Nanobody side chains at a cytidine deaminase surface

The target is cytidine deaminase: MSIQLTSEKFYTLRDKVLYARTKAYCPYSKFFVGAVILTKDGDYVSGCNVENSSYGGTICAERTAVVKSISEGIPKEDWVCLAVIGGHEKIVSPCGICRQFLSEFVPGHFPVIMFSGDGSRHKLMTMNELLPENFNSEFL

The starting nanobody, numbered sequentially along its chain: QLQLVESGGGLVQAGGSMRLSCAASGTVDVYLMGWHRQAPGKQRELVAKIIFEITDYDDSVKGRFTISRDNTKNTVYLQMNSLKVEDTAVYYCAAVGLGKNSGVYWGQGTQVTVSS

Predicted starting complex, target first:
């Protein structure tokens, strides 16, 4: 029972983040990224990167998911985790701007799940591990 | 208020095995759960963490320790194999819930002593 439920949430999260990536607007780099925020109520709030021809005008998938969640009135206290998937065979982690942006909304122990481009492999890190400060092992 | 109670600690010889349990007073199925340990004179360190069925381990225990959960019992386990003297510590269960100010719950700890 519990293992099947856990697997269902995991596979749903992976499938949702893969699908979110298919919506990305990346005509310049062709590097497509998907992101999903899972909430305690079972909402999957998707985001994808949206490129701009102007340098620095691009918004990453993680930030898209965050601003969408906020603008739709989903309390940040209800966010369970963030999933991210890039287009590379290797697992892609959030960039520094996305890490800093996300840190405004979530605590240091907030889990981030990063998938390889085909979704077959994953890595679990906390925000403290992504933005290391003097606040790490006491919160996981 | 979520409460965590560790059990299963004790004395074991090096090379032996031990299973720790962490019983939660309520549902923890969406929580990031973990085990930390604190050896005498050392800082508390993360040992293993789990969300859903996704796990991660400190390099010092990788391949020897396995974290798992049973959501029907609201319980998280740490299976510790090939124990070494340096694994001697108080082991703490942690649950990272939602919301920053109420988000981290700790158990009182269980002593694990590995003798040579």
């Amino acid at each position: 029972m519990s293992i099947q439920l856990t697997s269902e949430k995991f596979y749903t999260l992976r499938d949702k983040v893969l699908y979110a990536r298919t919506k990305a607007y990346c005509p310049y780099s062709k590097f497509f990224v998907g992101a999903v925020i899972l909430t305690k109520d079972g909402d999957y709030v998707s985001g994808c990167n949206v490129e701009n021809s102007s340098y620095g005008g691009t918004i990453c998938a993680e930030r898209t998911a965050v601003v969408k969640s906020i603008s739709e009135g989903i309390p940040k206290e209800d966010w369970v985790c963030l999933a991210v998937i890039g287009g590379h065979e290797k697992i892609v982690s959030p960039c520094g701007i996305c890490r800093q942006f996300l840190s405004e909304f979530v605590p240091g122990h907030f889990p981030v799940i990063m998938f390889s481009g085909d979704g077959s492999r994953h890595k679990l890190m906390t925000m403290n591990e992504l933005l290391p400060e003097n606040f790490n092992s006491e919160f996981l | 208020q979520l409460q965590l109670v560790e059990s299963g600690g004790g004395l074991v010889q090096a090379g032996g095995s031990m299973r720790l349990s962490c019983a939660a007073s309520g549902t923890v199925d969406v929580y990031l759960m973990g085990w930390h340990r604190q050896a005498p004179g050392k800082q508390r360190e993360l040992v293993a963490k789990i969300i859903f069925e996704i796990t991660d381990y400190d390099d010092s225990v990788k391949g020897r320790f396995t974290i798992s959960r049973d959501n029907t019992k609201n319980t998280v386990y740490l299976q510790m194999n090939s124990l070494k003297v340096e694994d001697t510590a108080v082991y703490y269960c942690a649950a990272v819930g939602l919301g920053k100010n109420s988000g981290v719950y700790w158990g009182q700890g269980t002593q694990v002593t590995v003798s040579s």

Nothing here has been tested at the bench; all structures and changes in binding are a model's predictions.

Step 1. The binder's Leu32, in CDR1, rests against the target's Pro111. What does the swap L32V do?

Prediction: Computed binding goes down sharply, and the model cannot place the variant reliably. Valine may be too short to reach the proline ring. The starting design remains the parent, the best design so far and the basis for the next step.

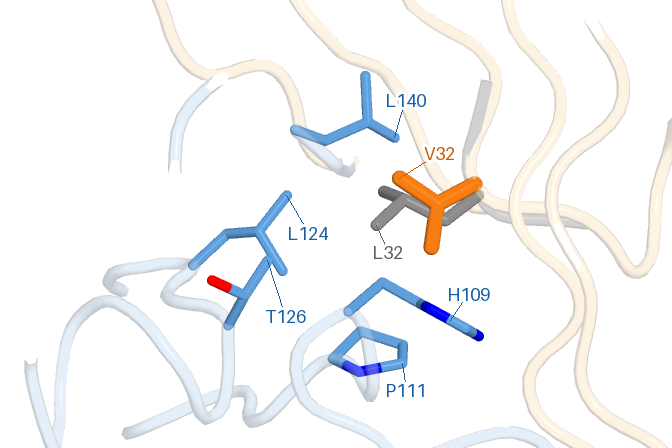
L32V overlaid on the parent's pose near target Pro111, with the old side chain gray, the new one orange and target residues blue. Throughout, dashed lines are the polar contacts of just the one model drawn; some don't hold up in repeat predictions, and the text doesn't count them.

Step 2. The binder's Asp56 in CDR2 lies near the target's similarly charged Glu129, and Val96 in CDR3 touches target His109. How do D56L and V96F fare together?

Prediction: The pair is deleterious and is dropped. No dependable pose emerges to show which swap is responsible.

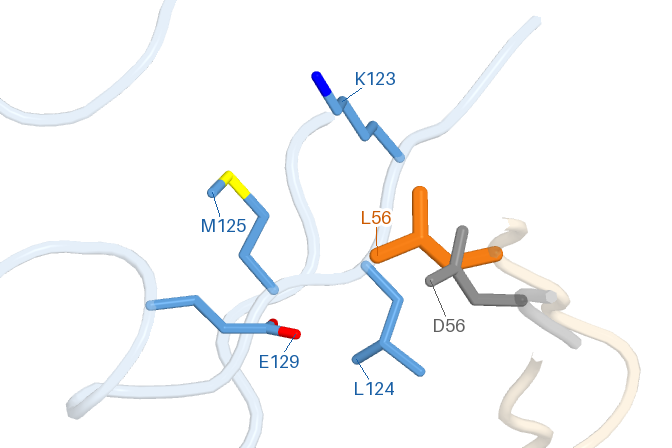
D56L beside target Leu124 and Glu129.

Step 3. Ile54 in CDR2 sits among the target's Phe10, Ile113, His122 and Leu124, while Lys100 in CDR3 has no lasting contact. What follows from I54L with K100Y?

Prediction: Computed binding goes down, so the parent stays. The pose is uncertain. Leucine branches farther from the backbone and may fit this patch poorly, but the tyrosine could also be responsible.

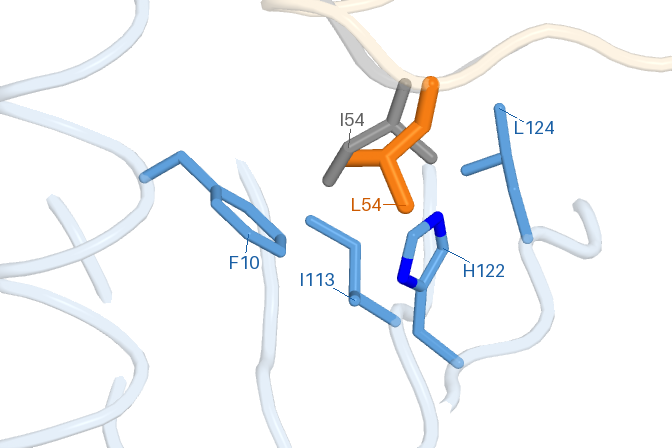
I54L among target Phe10, Ile113, His122 and Leu124.

Step 4. What if I54V alone trims a carbon from that same binder isoleucine?

Prediction: Computed binding goes up greatly, and this variant becomes the parent. Val54 keeps target Phe10, His122 and Leu124 but lets go of Ile113. Nearby, binder Lys49 gains target Met125, and binder Asp56 gains target Leu124. The smaller side chain probably lets CDR2 settle more comfortably against this strand.

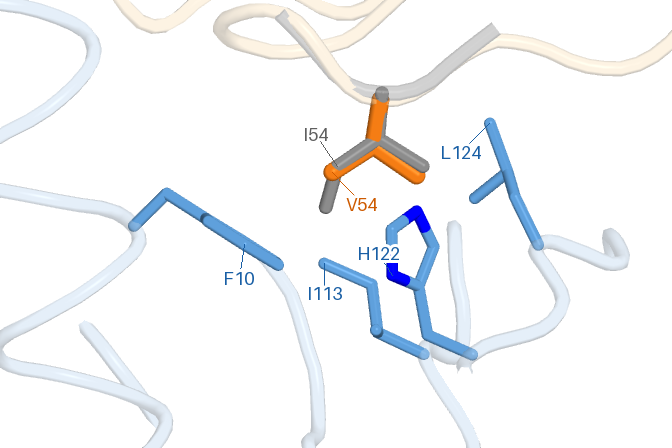
I54V with target Phe10, Ile113, His122 and Leu124.

Step 5. In the new parent, Val30 in CDR1 touches target Lys9 and Val80, and Ile51 in CDR2 touches target Pro111 and Leu124. What comes of V30T plus I51L?

Prediction: The combination is deleterious and is set aside. Thr30 only grazes Lys9. Leu51 adds target Cys81, but binder Phe52 loses that residue and binder Leu32 loses Pro111, suggesting that the nonpolar packing is disturbed.

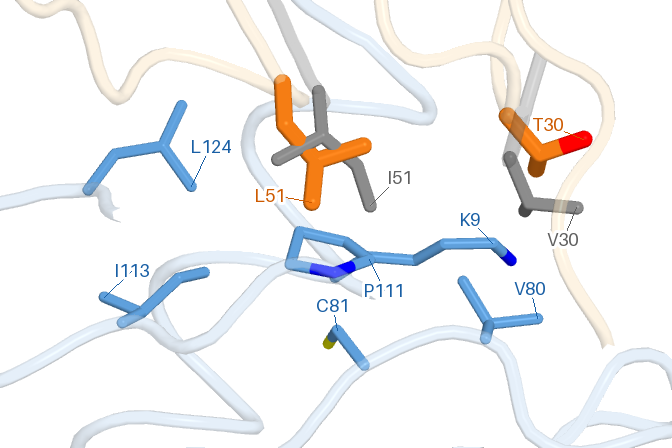
I51L and V30T near target Lys9, Val80, Cys81 and Pro111.

Step 6. Glu53 in CDR2 hydrogen-bonds to the side chain and backbone of target Ser7. Gly99 in CDR3 shares a backbone hydrogen bond with target Glu77. How does the parent respond to E53P and G99A?

Prediction: Computed binding falls steeply, and neither swap is kept. Pro53 lies against target Ser7 and Phe10, but the hydrogen bonds at both swapped sites vanish and the binder shifts. Either swap could strain its loop, since both restrict the backbone.

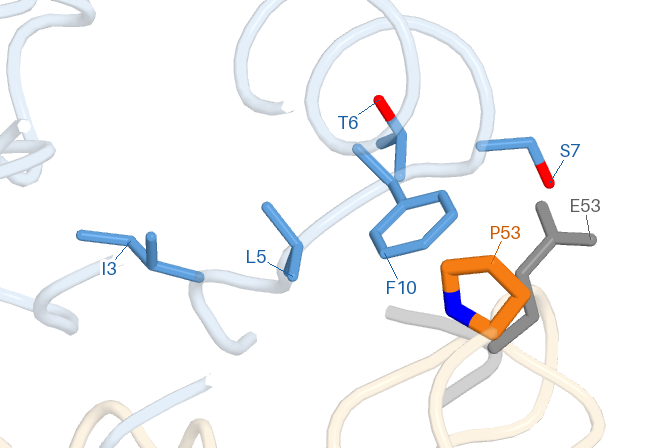
E53P beside target Ser7 and Phe10.

Step 7. Asp29 in CDR1 has no stable partner, whereas binder Glu53 bonds to target Ser7. What happens with D29E and E53A?

Prediction: The pair is about neutral, and the parent is retained. Glu29 forms a salt bridge with target Lys9, while Ala53 merely brushes target Thr6 and Ser7. The new charge pair may offset the lost hydrogen bonds, or neither may matter much.

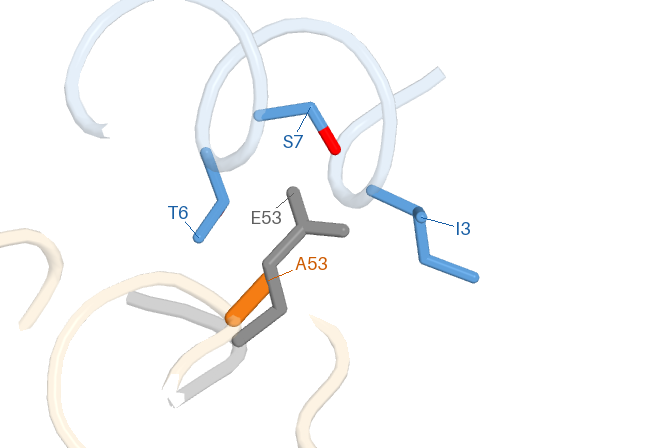
E53A near target Thr6 and Ser7.

Step 8. Thr55 in CDR2 makes only glancing contact with target Leu124. What is the effect of T55Y?

Prediction: Computed binding declines, so threonine stays. The tyrosine ring engages Leu124 no more closely. Binder Lys49 gains a hydrogen bond to that residue's backbone, and the contacts do not explain the decline.

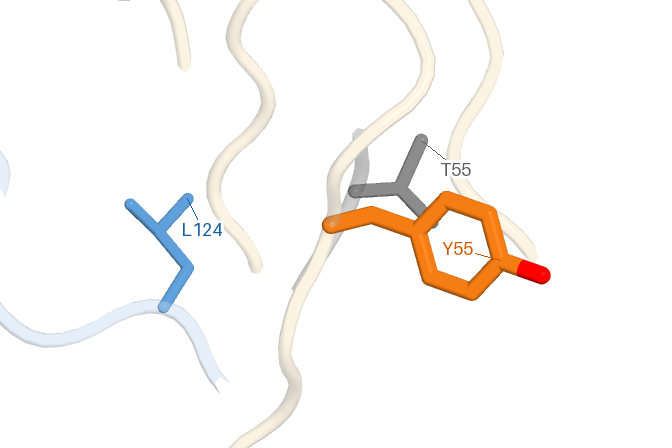
T55Y next to target Leu124.

Step 9. Lys49 in CDR2 runs along target Leu124, Met125 and Thr126 and forms a salt bridge with Glu129. What if K49R is combined with E53L, which replaces the binder's partner for target Ser7?

Prediction: These swaps are deleterious and are left behind. In a shifted pose, Arg49 keeps the salt bridge and Leu124 but loses Met125 and Thr126. Leu53 meets target Thr6, Phe10 and Tyr11. That new packing may not repay the lost strand contacts and hydrogen bonds.

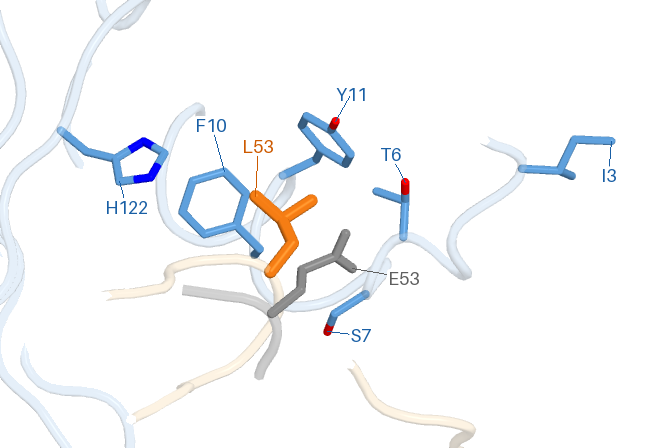
E53L among target Thr6, Ser7, Phe10 and Tyr11.

Step 10. Binder Asp56 touches target Leu124 and still sits near the negative charge of Glu129. What does D56I do alone?

Prediction: Computed binding drops a long way, with no trustworthy pose, and aspartate is kept. Taken with step 2, this suggests that a branched hydrophobic residue suits the position poorly, even though it removes an apparent repulsion.

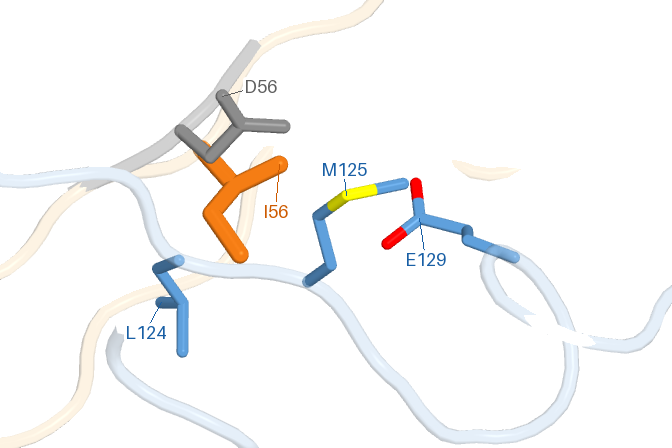
D56I overlaid on the parent's pose near target Leu124, Met125 and Glu129.

Step 11. Binder Ile51 nestles against target Pro111 and Leu124. How does an aromatic ring fare there, through I51F?

Prediction: The swap is strongly deleterious and is discarded. The model finds no convincing arrangement of the complex, perhaps because the rigid ring needs more room than the site offers.

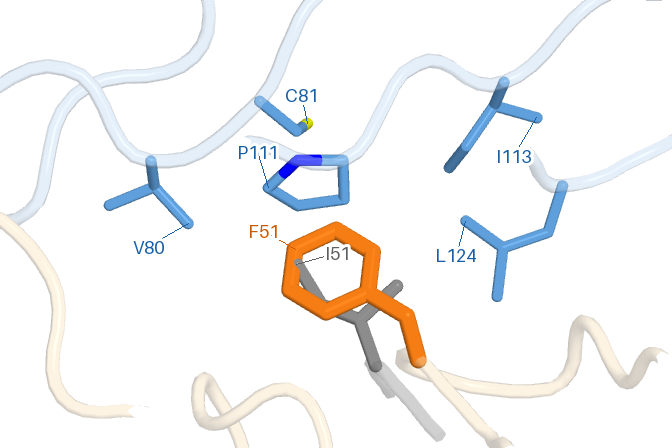
I51F near target Cys81, Pro111 and Leu124.

Step 12. Binder Glu53 bonds to target Ser7, and its neighbor Val54 touches target Phe10, His122 and Leu124. What results from E53N with V54L?

Prediction: Computed binding goes far down, leaving the parent in place. Asn53 touches Phe10 without bonding to Ser7. Leu54 trades Leu124 for target Ile113, and binder Asp56 also loses Leu124. As in step 3, leucine may hold the loop off the strand, though neither step isolates it.

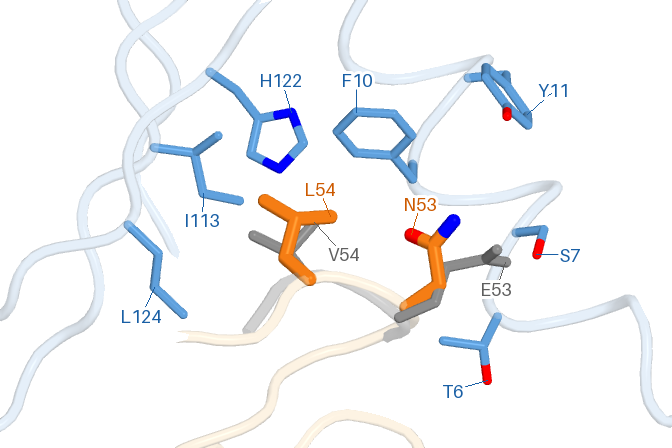
V54L and E53N with target Ser7, Phe10, Ile113 and Leu124.

Step 13. What does I51L do without V30T, changing only the shape of the binder side chain that meets target Pro111 and Leu124?

Prediction: On its own it is highly deleterious, so Ile51 stays. Leu51 again adds target Cys81 while binder Phe52 loses it, and binder Val30 and Leu32 lose target Val80 and Pro111, respectively. Moving the branch point seems to displace the neighbors, which could also account for step 5.

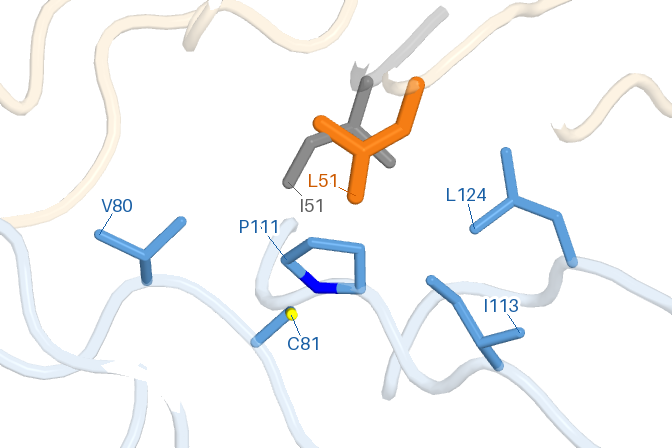
I51L among target Val80, Cys81, Pro111 and Leu124.

Step 14. Binder Leu32 leans on target Pro111, and binder Glu53 bonds to target Ser7. Where do L32W and E53S lead?

Prediction: There is a large fall in computed binding, and both are rejected. Tryptophan may crowd Pro111, but without a reliable pose or separate tests, the serine cannot be cleared.

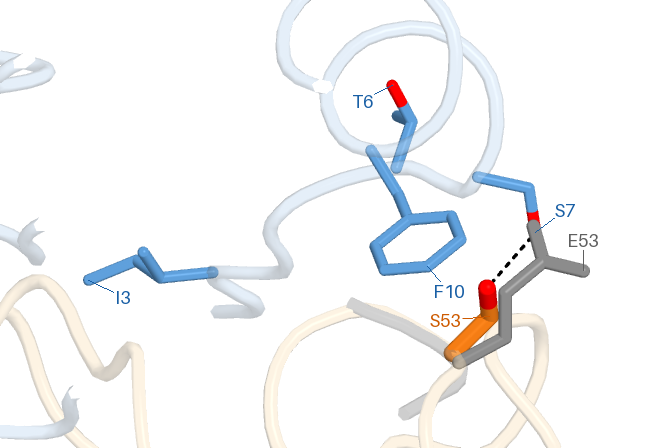
E53S beside target Thr6, Ser7 and Phe10.

Step 15. Binder Lys49 spans target Leu124 to Thr126 and pairs with Glu129. What about K49Y?

Prediction: This swap is severely deleterious and is not carried forward. The binder's placement is unresolved. Tyrosine has neither the positive charge nor the slender, flexible chain of lysine, and either loss could matter.

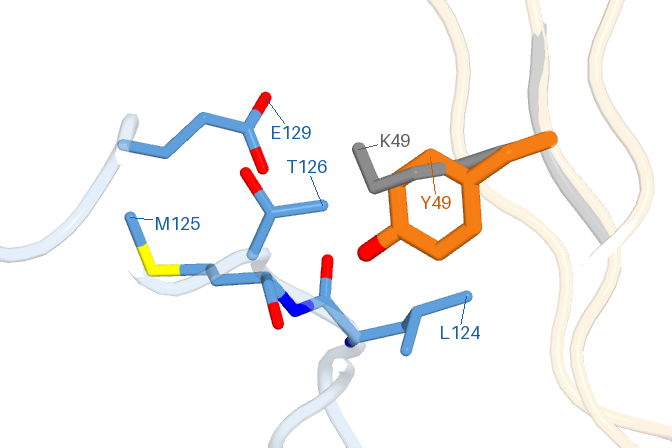
K49Y overlaid on the parent's pose by target Leu124, Met125, Thr126 and Glu129.

Step 16. In CDR3, Val96 touches target His109, and Leu98 touches target Lys40 and Val80. How do V96A and L98Y affect binding?

Prediction: Computed binding goes up, and both swaps enter the parent. Ala96 keeps His109 and adds target Phe139, while Tyr98 keeps the leucine's partners. The backbone of binder Gly97 gains a hydrogen bond to His109, although binder Gly99 and Val104 lose their contacts with target Glu77 and His109. Alanine may let the loop approach more closely, but the credit belongs to the pair.

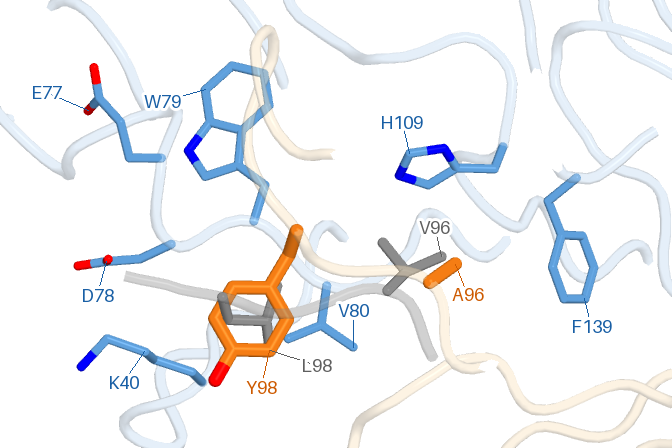
L98Y and V96A with target Lys40, Val80, His109 and Phe139.

Step 17. Tyr31 in CDR1 has no persistent contact, and binder Tyr98 lies against target Lys40 and Val80. What do Y31T and Y98I bring?

Prediction: Together they are beneficial, and both are kept. The binder shifts, with Thr31 taking up Val80 and Ile98 touching target Lys40 and Asp78. Binder Asp29 gains a salt bridge to Lys40 and a hydrogen bond to the backbone of target Ile3, while binder Val30 and Leu32 lose their packing. Shedding the bulky rings may allow this new seating.

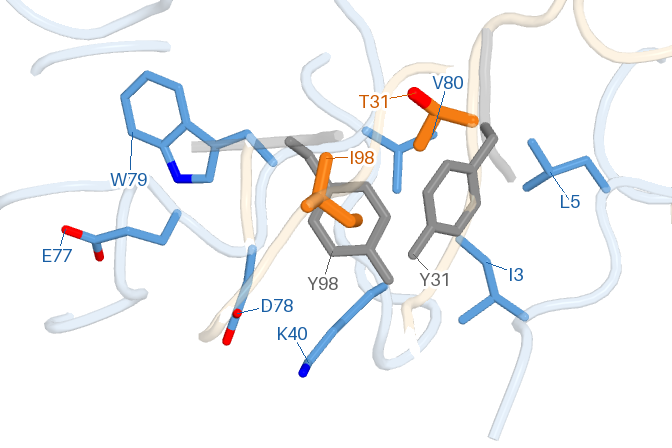
Y98I and Y31T near target Ile3, Lys40, Asp78 and Val80.

This variant is the best overall, with computed binding far above that of the start. It differs from the start by Y31T, I54V, V96A and L98I.

Its sequence is: QLQLVESGGGLVQAGGSMRLSCAASGTVDVTLMGWHRQAPGKQRELVAKIIFEVTDYDDSVKGRFTISRDNTKNTVYLQMNSLKVEDTAVYYCAAAGIGKNSGVYWGQGTQVTVSS

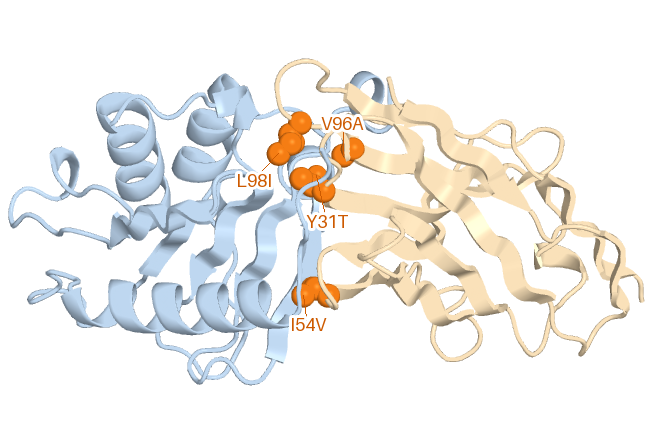
The whole final complex, with the target pale blue, the binder pale orange and side chains that differ from the start as orange spheres.

The predictions favor a binder whose CDR2 fits closely against the target's nonpolar surface around Phe10, Pro111 and Leu124. Binder Phe52, never varied here, makes broad contact with target residues including Leu5, Phe10, Leu13, Leu38, Cys81 and Ile113. On either side of it, the model prefers side chains that branch near the backbone: isoleucine at 51 and valine at 54, the latter giving the only gain traced to a single swap.

Around that core, the predictions favor binder Lys49 reaching target Glu129, with aspartate retained at 56. Binder Glu53 bonds to target Ser7, although alanine is tolerated there alongside D29E. Framework residues Asn71 and Asn74 hydrogen-bond to the target's N-terminal segment. In the binder's other loops, the favored combination is Asp29, Thr31, Ala96 and Ile98, facing target Lys40, Val80 and His109.

The predictions argue against leucine or phenylalanine at binder position 51, tyrosine at 49 or 55, isoleucine at 56 and valine at 32. Leucine at 54 is also suspect, though it appears only in paired swaps. On this surface, modelled binding appears to depend more on side-chain shape than on added hydrophobic bulk.